# Redesigning a nanobody against a DUF4440 domain protein

The target is a DUF4440 domain-containing protein from Lewinellaceae, or possibly one domain of it: MLKKILLPAILLAATCACKNTTQPTSGPDPQPTTTPAQDQAAAQQLIQDIFDNVWSGTDTSYVSRYQTEDFVLLEHGEIWTNDTIRNYQLRKLANARPDQDRRLNSFDFFRAEQNGDEIWMAYHNRGHWVNTEGDTTFSMGWLESAVAKRYEEGWKLRMMHSTRLPR

The starting binder is a nanobody (VHH) of 121 residues: QVQLQESGGGLVQAGGSLRLSCTYSGQTFGIGAMGWFRQAPGKERETVATIDFFDGDTQYADAVKGRFTISRDNAKDTVYLEMNSLKPEDTAVYYCASMGLVPPFGEWDNWGQGTQVTVSS

A model of the two together, with the target as the first chain:
């Protein structure tokens, strides 16, 4: 008469707790089938994609695709957030011209260190502004570092630090 | 924000010389580079010359190399375009523009109102 009442309550509580979560990952899922070389190549491609679509583009949806919610850029005493970057993109869109030069970036990575689901990178970044005929009209360089993190949907950038270099 | 004011445009005979000035003011610590651009009627705006404020490096369009010189006078907060051996095809509205120092994102985002240069044959 007395032992049956205690067992159902414990089992129901445990069952409900397990079912109520669409098991949110507390961090990125492990990717057991990828090699470190593949992960570093993906993180390097992420840097290229950010420059092509976030910094050289005006579609604000790429910010959350490639950058974490807490993303920060540090450069020459300034802090840029995803909101600052989206506002910059919107200003570019408002001022866009069909004949404006396009910036193209290329990179030379000289450090990449992986610790689990995070990759720290350091690289040279070179920007070339090209006209509609493909001629370079301006160029500049940066020395940068960045941290990428793996998520279920792919790699995202957590932070970047940038400083100018002479050409 | 940076304010830009061009001056020095006008009418000049072919083979002549002209110096344009662009005075900059406001948040000038934020300037990473400046440039001169031009637009002839019915043509796209094109880059003429640029100067990088970080290291003083200059770049020129092929059509003006050896004839035009961009320079900066920090004491006067002014960038110049010295134009020599002028040709009728140099006729255009000339604009100065500035590019921000940060982030790794430079855009020509501040523009002057422009000054007309007309080279008569």
């Amino acid at each position: 008469m007395l032992k049956k009442i205690l067992l159902p309550a414990i089992l129901l509580a445990a069952t409900c707790a397990c079912k109520n979560t669409t098991q949110p990952t507390s961090g990125p899922d492990p990717q057991p089938t990828t090699t470190p070389a593949q992960d570093q190549a993906a993180a390097q491609q992420l840097i290229q994609d950010i420059f092509d679509n976030v910094w050289s583009g005006t579609d604000t949806s790429y910010v959350s695709r490639y950058q974490t919610e807490d993303f920060v850029l540090l450069e020459h005493g300034e802090i840029w957030t995803n909101d600052t970057i989206r506002n910059y993109q919107l200003r570019k869109l408002a001022n866009a011209r069909p004949d404006q030069d396009r910036r193209l970036n290329s990179f030379d990575f000289f450090r990449a260190e992986q610790n689990g689901d995070e990759i720290w990178m350091a690289y040279h970044n070179r920007g070339h502004w090209v006209n509609t005929e493909g001629d370079t009209t301006f160029s500049m360089g940066w020395l940068e570092s960045a941290v990428a993190k793996r998520y279920e949907e792919g790699w995202k950038l957590r932070m970047m630090h940038s400083t100018r270099l002479p050409r | 924000q940076v304010q830009l004011q061009e001056s020095g445009g006008g009418l000049v005979q072919a083979g002549g010389s002209l110096r344009l000035s662009c005075t900059y003011s406001g948040q000038t610590f934020g300037i990473g580079a400046m440039g001169w651009f031009r637009q002839a009627p019915g043509k796209e705006r094109e880059t003429v010359a640029t100067i990088d404020f970080f290291d003083g490096d200059t770049q020129y369009a092929d059509a003006v190399k050896g004839r035009f010189t961009i320079s900066r006078d920090n004491a006067k907060d002014t960038v110049y375009l010295e134009m020599n051996s002028l040709k009728p095809e140099d006729t255009a509205v000339y604009y100065c523009a500035s590019m921000g120092l940060v982030p790794p994102f430079g855009e020509w985002d501040n523009w002057g109102q422009g000054t007309q240069v007309t080279v008569s044959s």

Numbering runs sequentially along each chain and follows no antibody scheme. All structures and effects here come from prediction rather than measurement, and real binding may differ.

At the start, the binder's CDR3 lies against a largely aromatic surface made of the target's helical F51, W55 and Y88 and its strand residues L73, W80 and W142. Target E75, H76 and E78 form a polar rim. Nearby, side chains from all three CDRs surround target F138, while CDR2 also follows the target's tail from R164 to R167.

Each round makes its swaps on the incumbent, the best design so far, and is compared with it.

## Round 1: T50A/F54L/L101S/P103V

T50A/F54L/L101S/P103V ranks higher than the start and becomes the incumbent. In CDR2, the smaller A50 and L54 keep their predecessors' partners: target F138 and target R164 to P166, respectively. In CDR3, S101 only grazes target H76, where leucine packed, and V103 rests on target Y88 instead of L73 and W80. Binder Q59 also gains a hydrogen bond to the backbone of target S139. Removing a proline may let the loop settle differently, but no single swap can be credited.

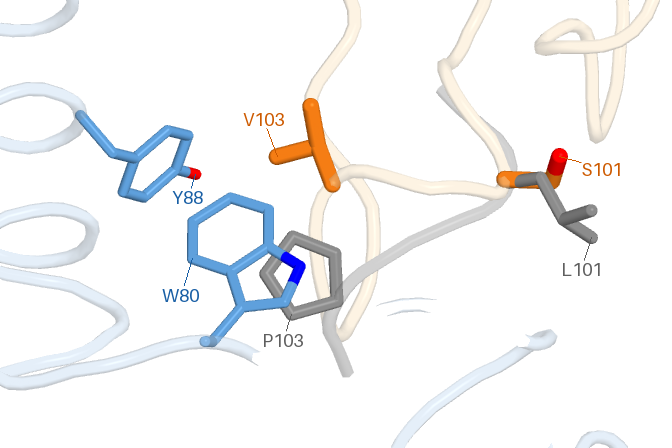
P103V and L101S near target W80 and Y88, with the old binder laid onto the new pose; old side chains are gray, new ones orange and target residues blue. The close-ups each come from a single predicted structure, whose polar contacts are dashed; the text follows the consensus of the predictions, so the two can differ.

## Round 2: D57W/W108L

D57W/W108L is predicted to impair binding severely. The variant cannot be placed reliably on the target, so only the old contacts offer clues. Binder D57 in CDR2 began with a salt bridge to target R167, which tryptophan cannot make. Binder W108 in CDR3 covers target F138 with a broader surface than leucine offers. Either loss could matter.

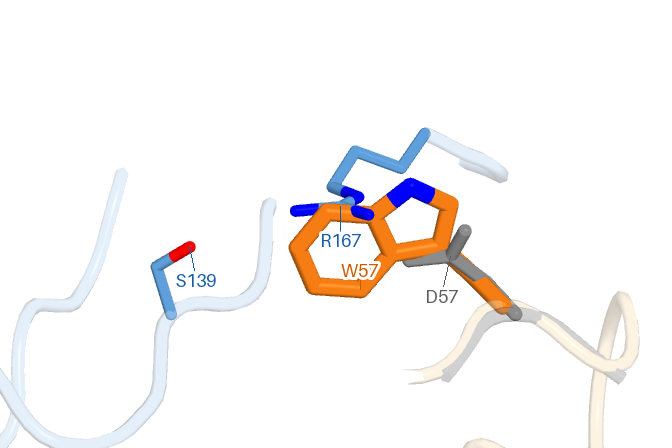
D57W near target S139 and R167, with the variant laid onto the earlier design's pose.

## Round 3: D52L/Q59L/V102M/P104D

This variant ranks far lower, and its position on the target is uncertain. The CDR2 leucines remove the groups that make a salt bridge to target R164 and a hydrogen bond to target S139. In CDR3, V102M lengthens a side chain lying on target E78. P104D puts a carboxylate where proline sits among target W55, L73, W80 and the acidic E75, plausibly a poor place for negative charge.

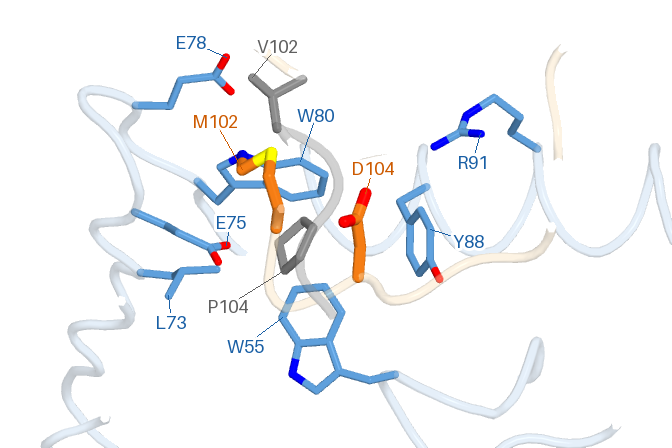
P104D and V102M with target W55, L73, E75, E78, W80 and Y88.

## Round 4: M99G/F105L

With M99G/F105L, predicted binding weakens sharply and no dependable pose emerges. The incumbent's M99 spans target W129, F138 and M140, and glycine leaves no side chain to cover them. Its F105 fills a pocket lined by target F51, W55, L73 and W142. Both hydrophobic contacts change at once, so this round cannot apportion the loss.

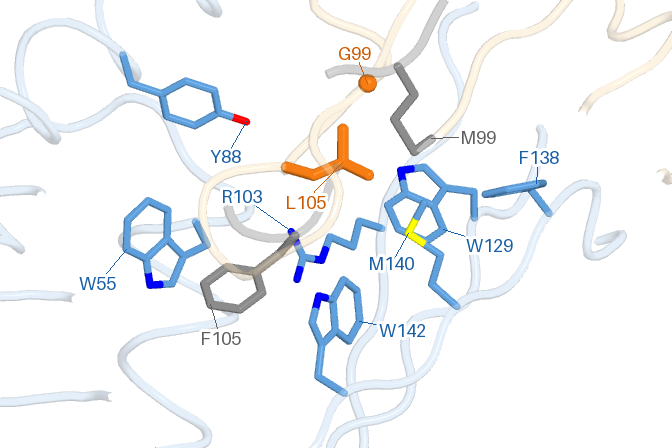
F105L and M99G among target W55, Y88, W129, F138, M140 and W142.

## Round 5: V103K

V103K leaves the ranking essentially unchanged, and the incumbent stays. Binder V103 packs on target Y88, whereas lysine hardly reaches it. That contact seems to contribute little in this pose.

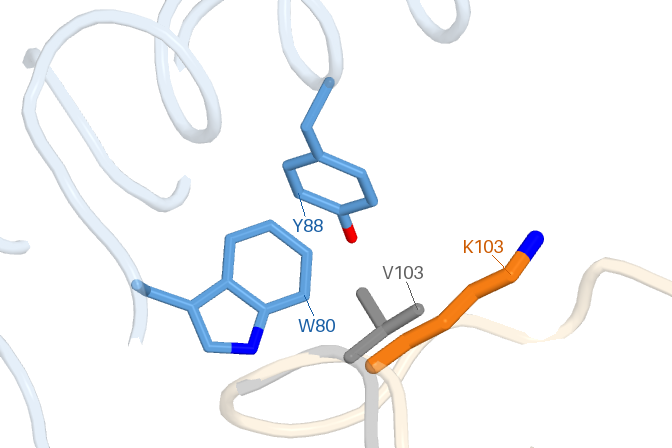
V103K beside target W80 and Y88.

## Round 6: A33K/T58I/Q59L

These swaps are predicted to weaken binding greatly, leaving the pose unresolved. Binder A33 in CDR1 sits against target F138, where a long, charged lysine may be hard to accommodate. Binder T58 only brushes target R167, so it has little direct contact to lose. Q59L again removes the amide that bonds to the backbone of target S139, and again does so alongside other changes.

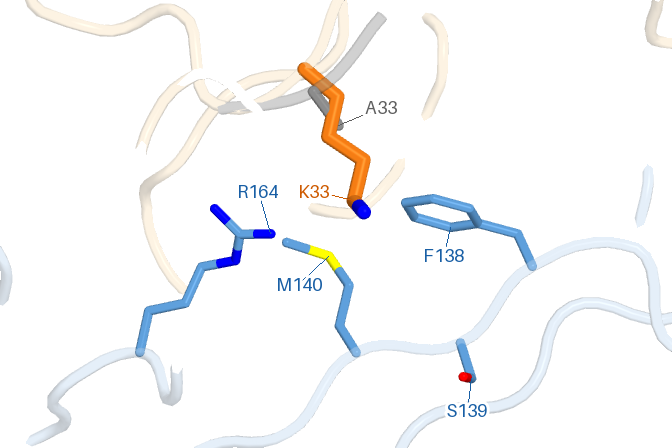
A33K near target F138, S139, M140 and R164.

## Round 7: P104K/F105G

P104K/F105G ranks lower than the incumbent. Binder K104 reaches into the pocket that F105 occupied, packing on target F51, W55 and L73 and forming salt bridges with target E75 and E144. G105 makes only a backbone hydrogen bond to target Y88, and binder G106 and E107 lose their bonds to target R103. The new salt bridges may not repay the cost of burying a charge and loosening the loop.

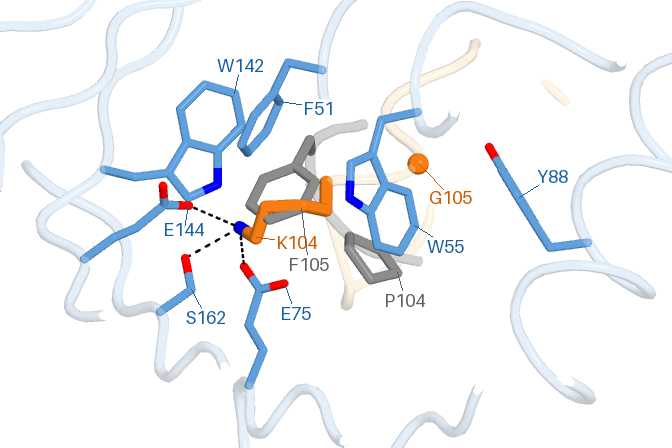
P104K and F105G with target F51, W55, E75, Y88, W142 and E144.

## Round 8: V102S

V102S is predicted to improve binding and is carried forward. Valine packed against target E78, while serine only skims E78 and W80. Binder E107 also gains a hydrogen bond to target Y88. This lone swap helps despite making less direct contact, which suggests that the acidic rim suits a polar side chain, able to stay hydrated, better than a hydrophobic one.

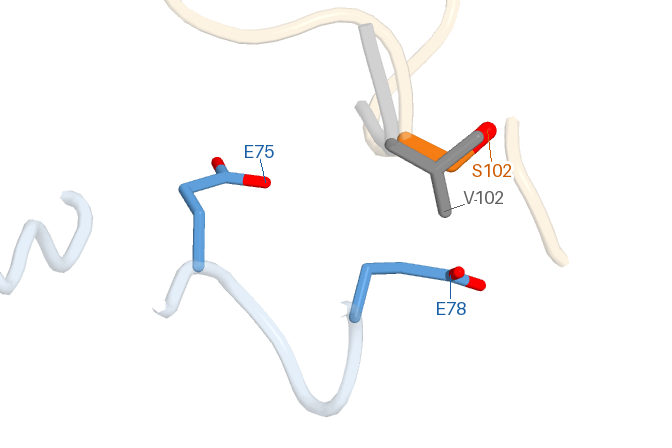
V102S beside target E75 and E78.

## Round 9: V103D

The V103D variant ranks about level with the incumbent and is not kept. Aspartate packs on target Y88 as valine does, although binder E107 loses its hydrogen bond to that tyrosine. Binder position 103 has now accepted either charge, so it is probably fairly exposed in this loop arrangement. The lost bond also looks like a weak explanation for the gain in round 8.

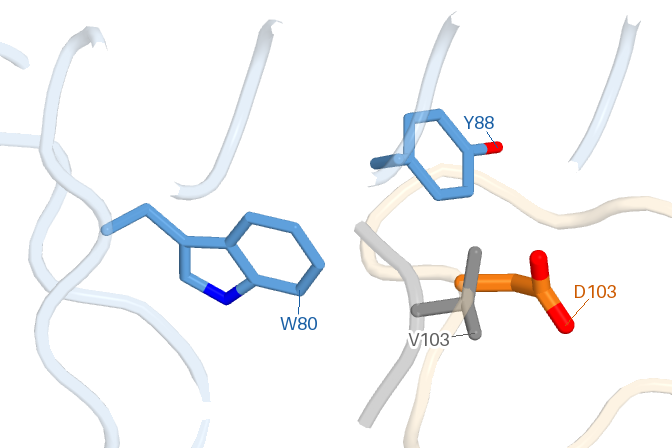
V103D next to target W80 and Y88.

## Round 10: A33V/A50N/T58D

A33V/A50N/T58D ranks much lower, and the binder shifts on the target. Its V33 still packs on target F138, but N50 leaves that ring to hydrogen-bond with target R167. Position 58 has no steady contact before or after. Binder D52 gains a salt bridge to R167, while framework residues E44 and T47 lose their hold on target T132, D101 and T137. A polar amide beside F138 may drive the shift, though A50N is never tested alone.

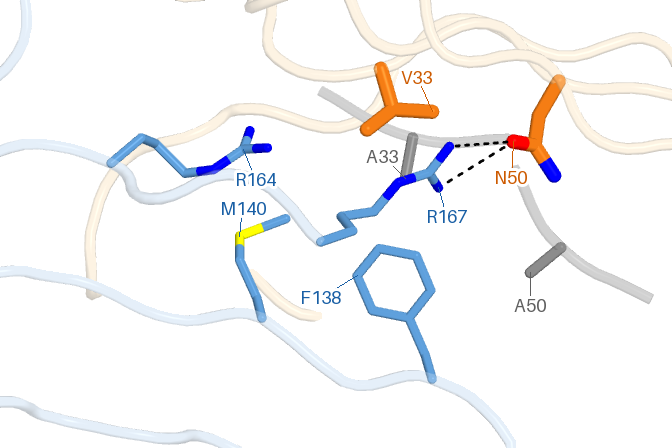
A33V and A50N with target F138, M140, R164 and R167.

## Round 11: F105L/G106A

F105L/G106A is predicted to strengthen binding, giving a new incumbent. CDR3 rearranges: L105 lies on target W80 and Y88, outside the pocket that phenylalanine filled. A106 keeps glycine's backbone hydrogen bond to target R103 and adds packing on target W129 and W142. Binder S101 gains a backbone bond to W142 and S102 settles against target E75, while binder V103 and E107 let go of Y88.

Alanine adds a methyl group and restricts the backbone, which may stabilize this arrangement. F105L also appeared in round 4, so the loss there probably reflects M99G or the particular pairing.

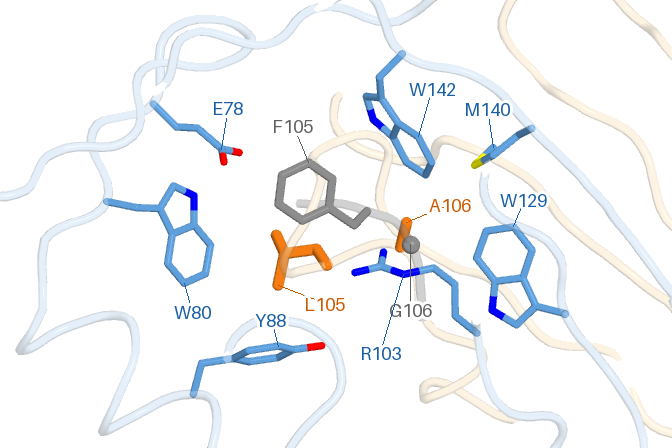
F105L and G106A near target W80, Y88, R103, W129 and W142, with the old binder laid onto the new pose.

## Round 12: S101P/P104A/E107S

Together, S101P/P104A/E107S are predicted to impair binding. Binder P101 keeps the backbone bond to target W142 but lacks serine's hydrogen bond to H76. A104 packs only on target W55, where proline also covered L73, W80 and Y88. Binder S107 gives up the salt bridge to target R103, and A106 loses its backbone bond to the same arginine. Thinner packing at binder position 104 is one plausible cause among several.

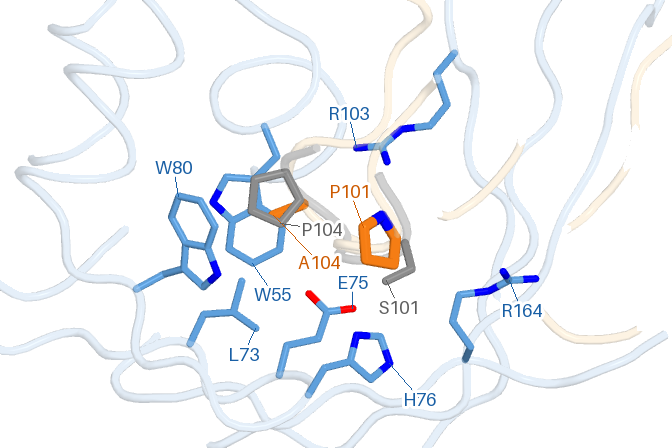
P104A and S101P with target W55, L73, H76, W80, R103 and R164.

## Round 13: G32P/D52L/S101A/P104G

This combination ranks far below the incumbent. Binder P32 in CDR1 gains packing on target M140 and R164, and L52 packs on target F138 and M140, but the salt bridge from D52 to R164 is gone. In CDR3, A101 loses serine's bonds to target H76 and W142, and G104 scarcely meets the aromatic surface that proline covered. The added hydrophobic contacts apparently cannot offset these losses.

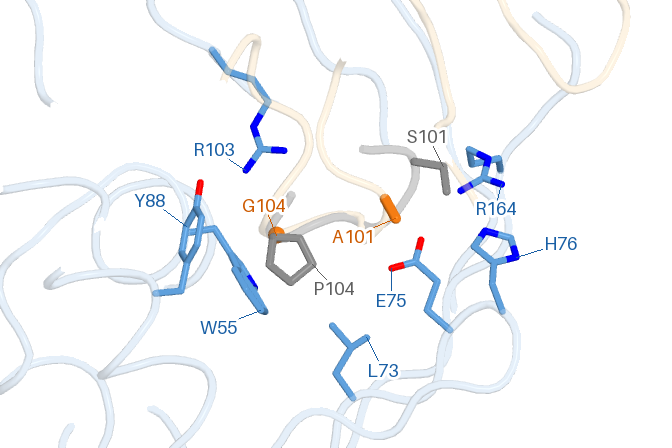
P104G and S101A among target W55, L73, E75, H76, Y88 and R164.

## Round 14: M34V/E107H/D109T

M34V/E107H/D109T ranks higher and takes over as the incumbent. Binder H107 trades glutamate's salt bridge with target R103 for packing on R103 and S56, plus a hydrogen bond to the backbone of target W55. Binder T109 drops aspartate's hydrogen bond to target Y88 and lies loosely near K92. Position 34 in CDR1 has no steady target contact, so any effect there is likely indirect. Histidine's fit is the most visible explanation, although the swaps are not separated.

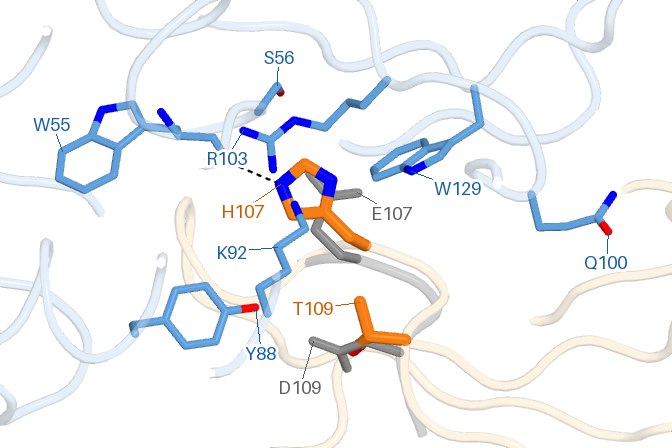
E107H and D109T with target W55, S56, Y88, K92 and R103.

## Round 15: A33N/P104D

Predicted binding weakens drastically with A33N/P104D, and no trustworthy complex results. Both swaps put polar groups at hydrophobic contacts: binder A33 rests on target F138, and P104 on target W55, L73 and W80. Asparagine and aspartate would probably have to shed water there without finding good partners.

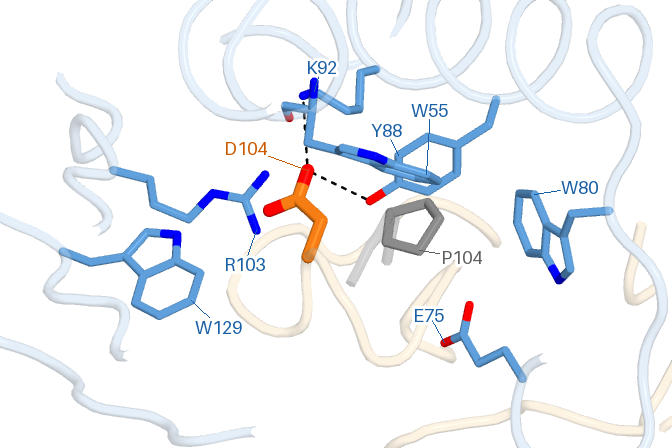
P104D among target W55, E75, W80 and Y88.

## Round 16: I51V/S102D

I51V/S102D makes no clear difference to the ranking and is set aside. Binder position 51 in CDR2 is only marginally in contact with target F138 either way. D102 still packs on target E75 and adds hydrogen bonds to H76 and W80, but brings its negative charge close to that of E75. Attraction and repulsion may roughly cancel.

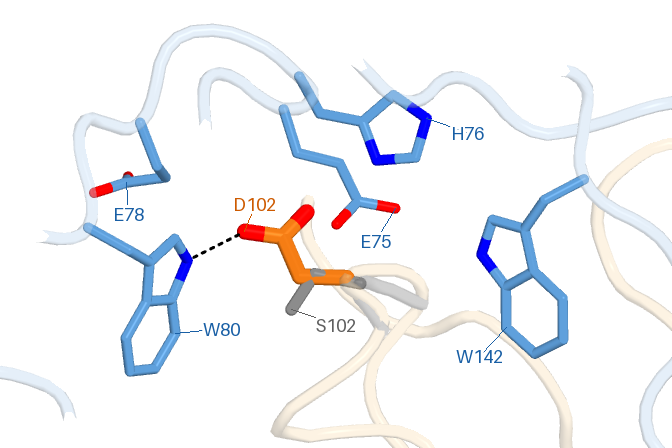
S102D with target E75, H76, E78 and W80.

## Round 17: D55N/S101A

With D55N/S101A, predicted binding stays about the same, and the incumbent stands. Binder N55 in CDR2 still packs and hydrogen-bonds along target P166 and R167, so a negative charge seems unnecessary there. Binder A101 loses packing on target R164 but retains the backbone bond to W142, which needs no hydroxyl. S101A is therefore unlikely to explain the loss in round 13 by itself.

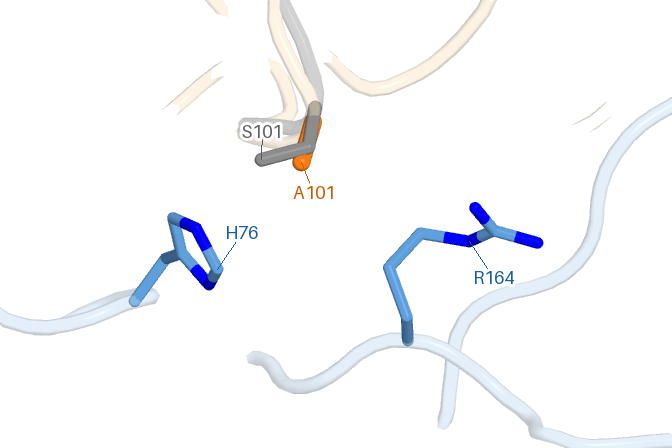
S101A near target H76 and R164.

## Round 18: A33I/S102H

A33I/S102H ranks alongside the incumbent without displacing it. Binder I33 packs on target F138 and reaches M140, but binder M99 loses M140, so one contact may simply replace another. H102 spreads over target E75, H76 and E78, hydrogen-bonding to E78 and the backbone of E75. The richer contacts bring no evident gain, though they show that both positions can hold larger side chains.

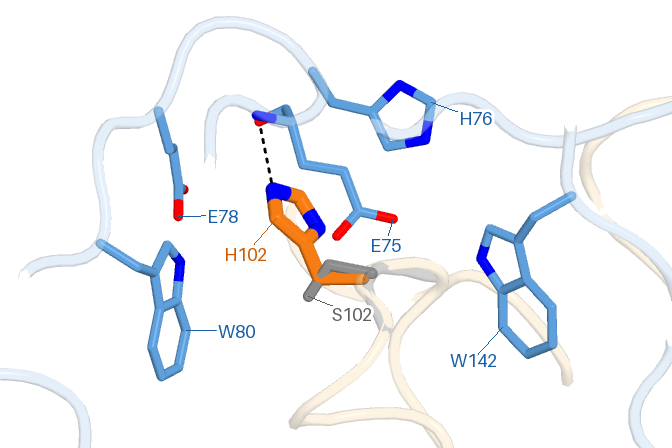
S102H against target E75, H76, E78 and W80.

## The final design

The overall best is the incumbent from round 14: QVQLQESGGGLVQAGGSLRLSCTYSGQTFGIGAVGWFRQAPGKERETVAAIDFLDGDTQYADAVKGRFTISRDNAKDTVYLEMNSLKPEDTAVYYCASMGSSVPLAHWTNWGQGTQVTVSS

It carries M34V/T50A/F54L/L101S/V102S/P103V/F105L/G106A/E107H/D109T, ranks far higher than the start and has a confidently predicted interface. Its V103 now packs on target F51, W55, E75 and W142, so the earlier tolerance of charge at that position may no longer hold.

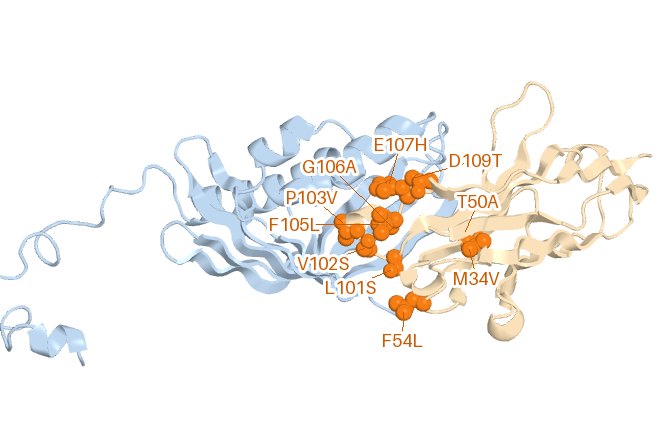
The whole final complex, with the target in pale blue, the binder in pale orange and side chains that differ from the start as orange spheres.

## What this target wants from a binder

The predictions favor a CDR3 that covers the target's aromatic surface with compact hydrophobic side chains, here binder V103, P104, L105 and A106. Every variant that replaces P104 ranks lower, although each carries other swaps. Beside this stretch, the best design places histidine at binder position 107, against target W55, S56 and R103.

Around target F138, the predictions favor nonpolar packing from binder A33, A50, M99 and W108, with isoleucine also tolerated at 33. Toward the target's tail, they favor keeping binder D52 paired with R164, along with Q59 and D57 nearby. This evidence, too, comes from combined swaps.

At the target's acidic rim, binder position 102 does better with serine than valine, the only gain traced to a single swap. Larger polar residues there add contacts without a clear benefit.

The changes to avoid, as far as the predictions go, are polar or charged side chains at binder positions 33 and 104, asparagine at 50, leucine at 52 or 59, and glycine in place of the packing residues at 99, 104 or 105.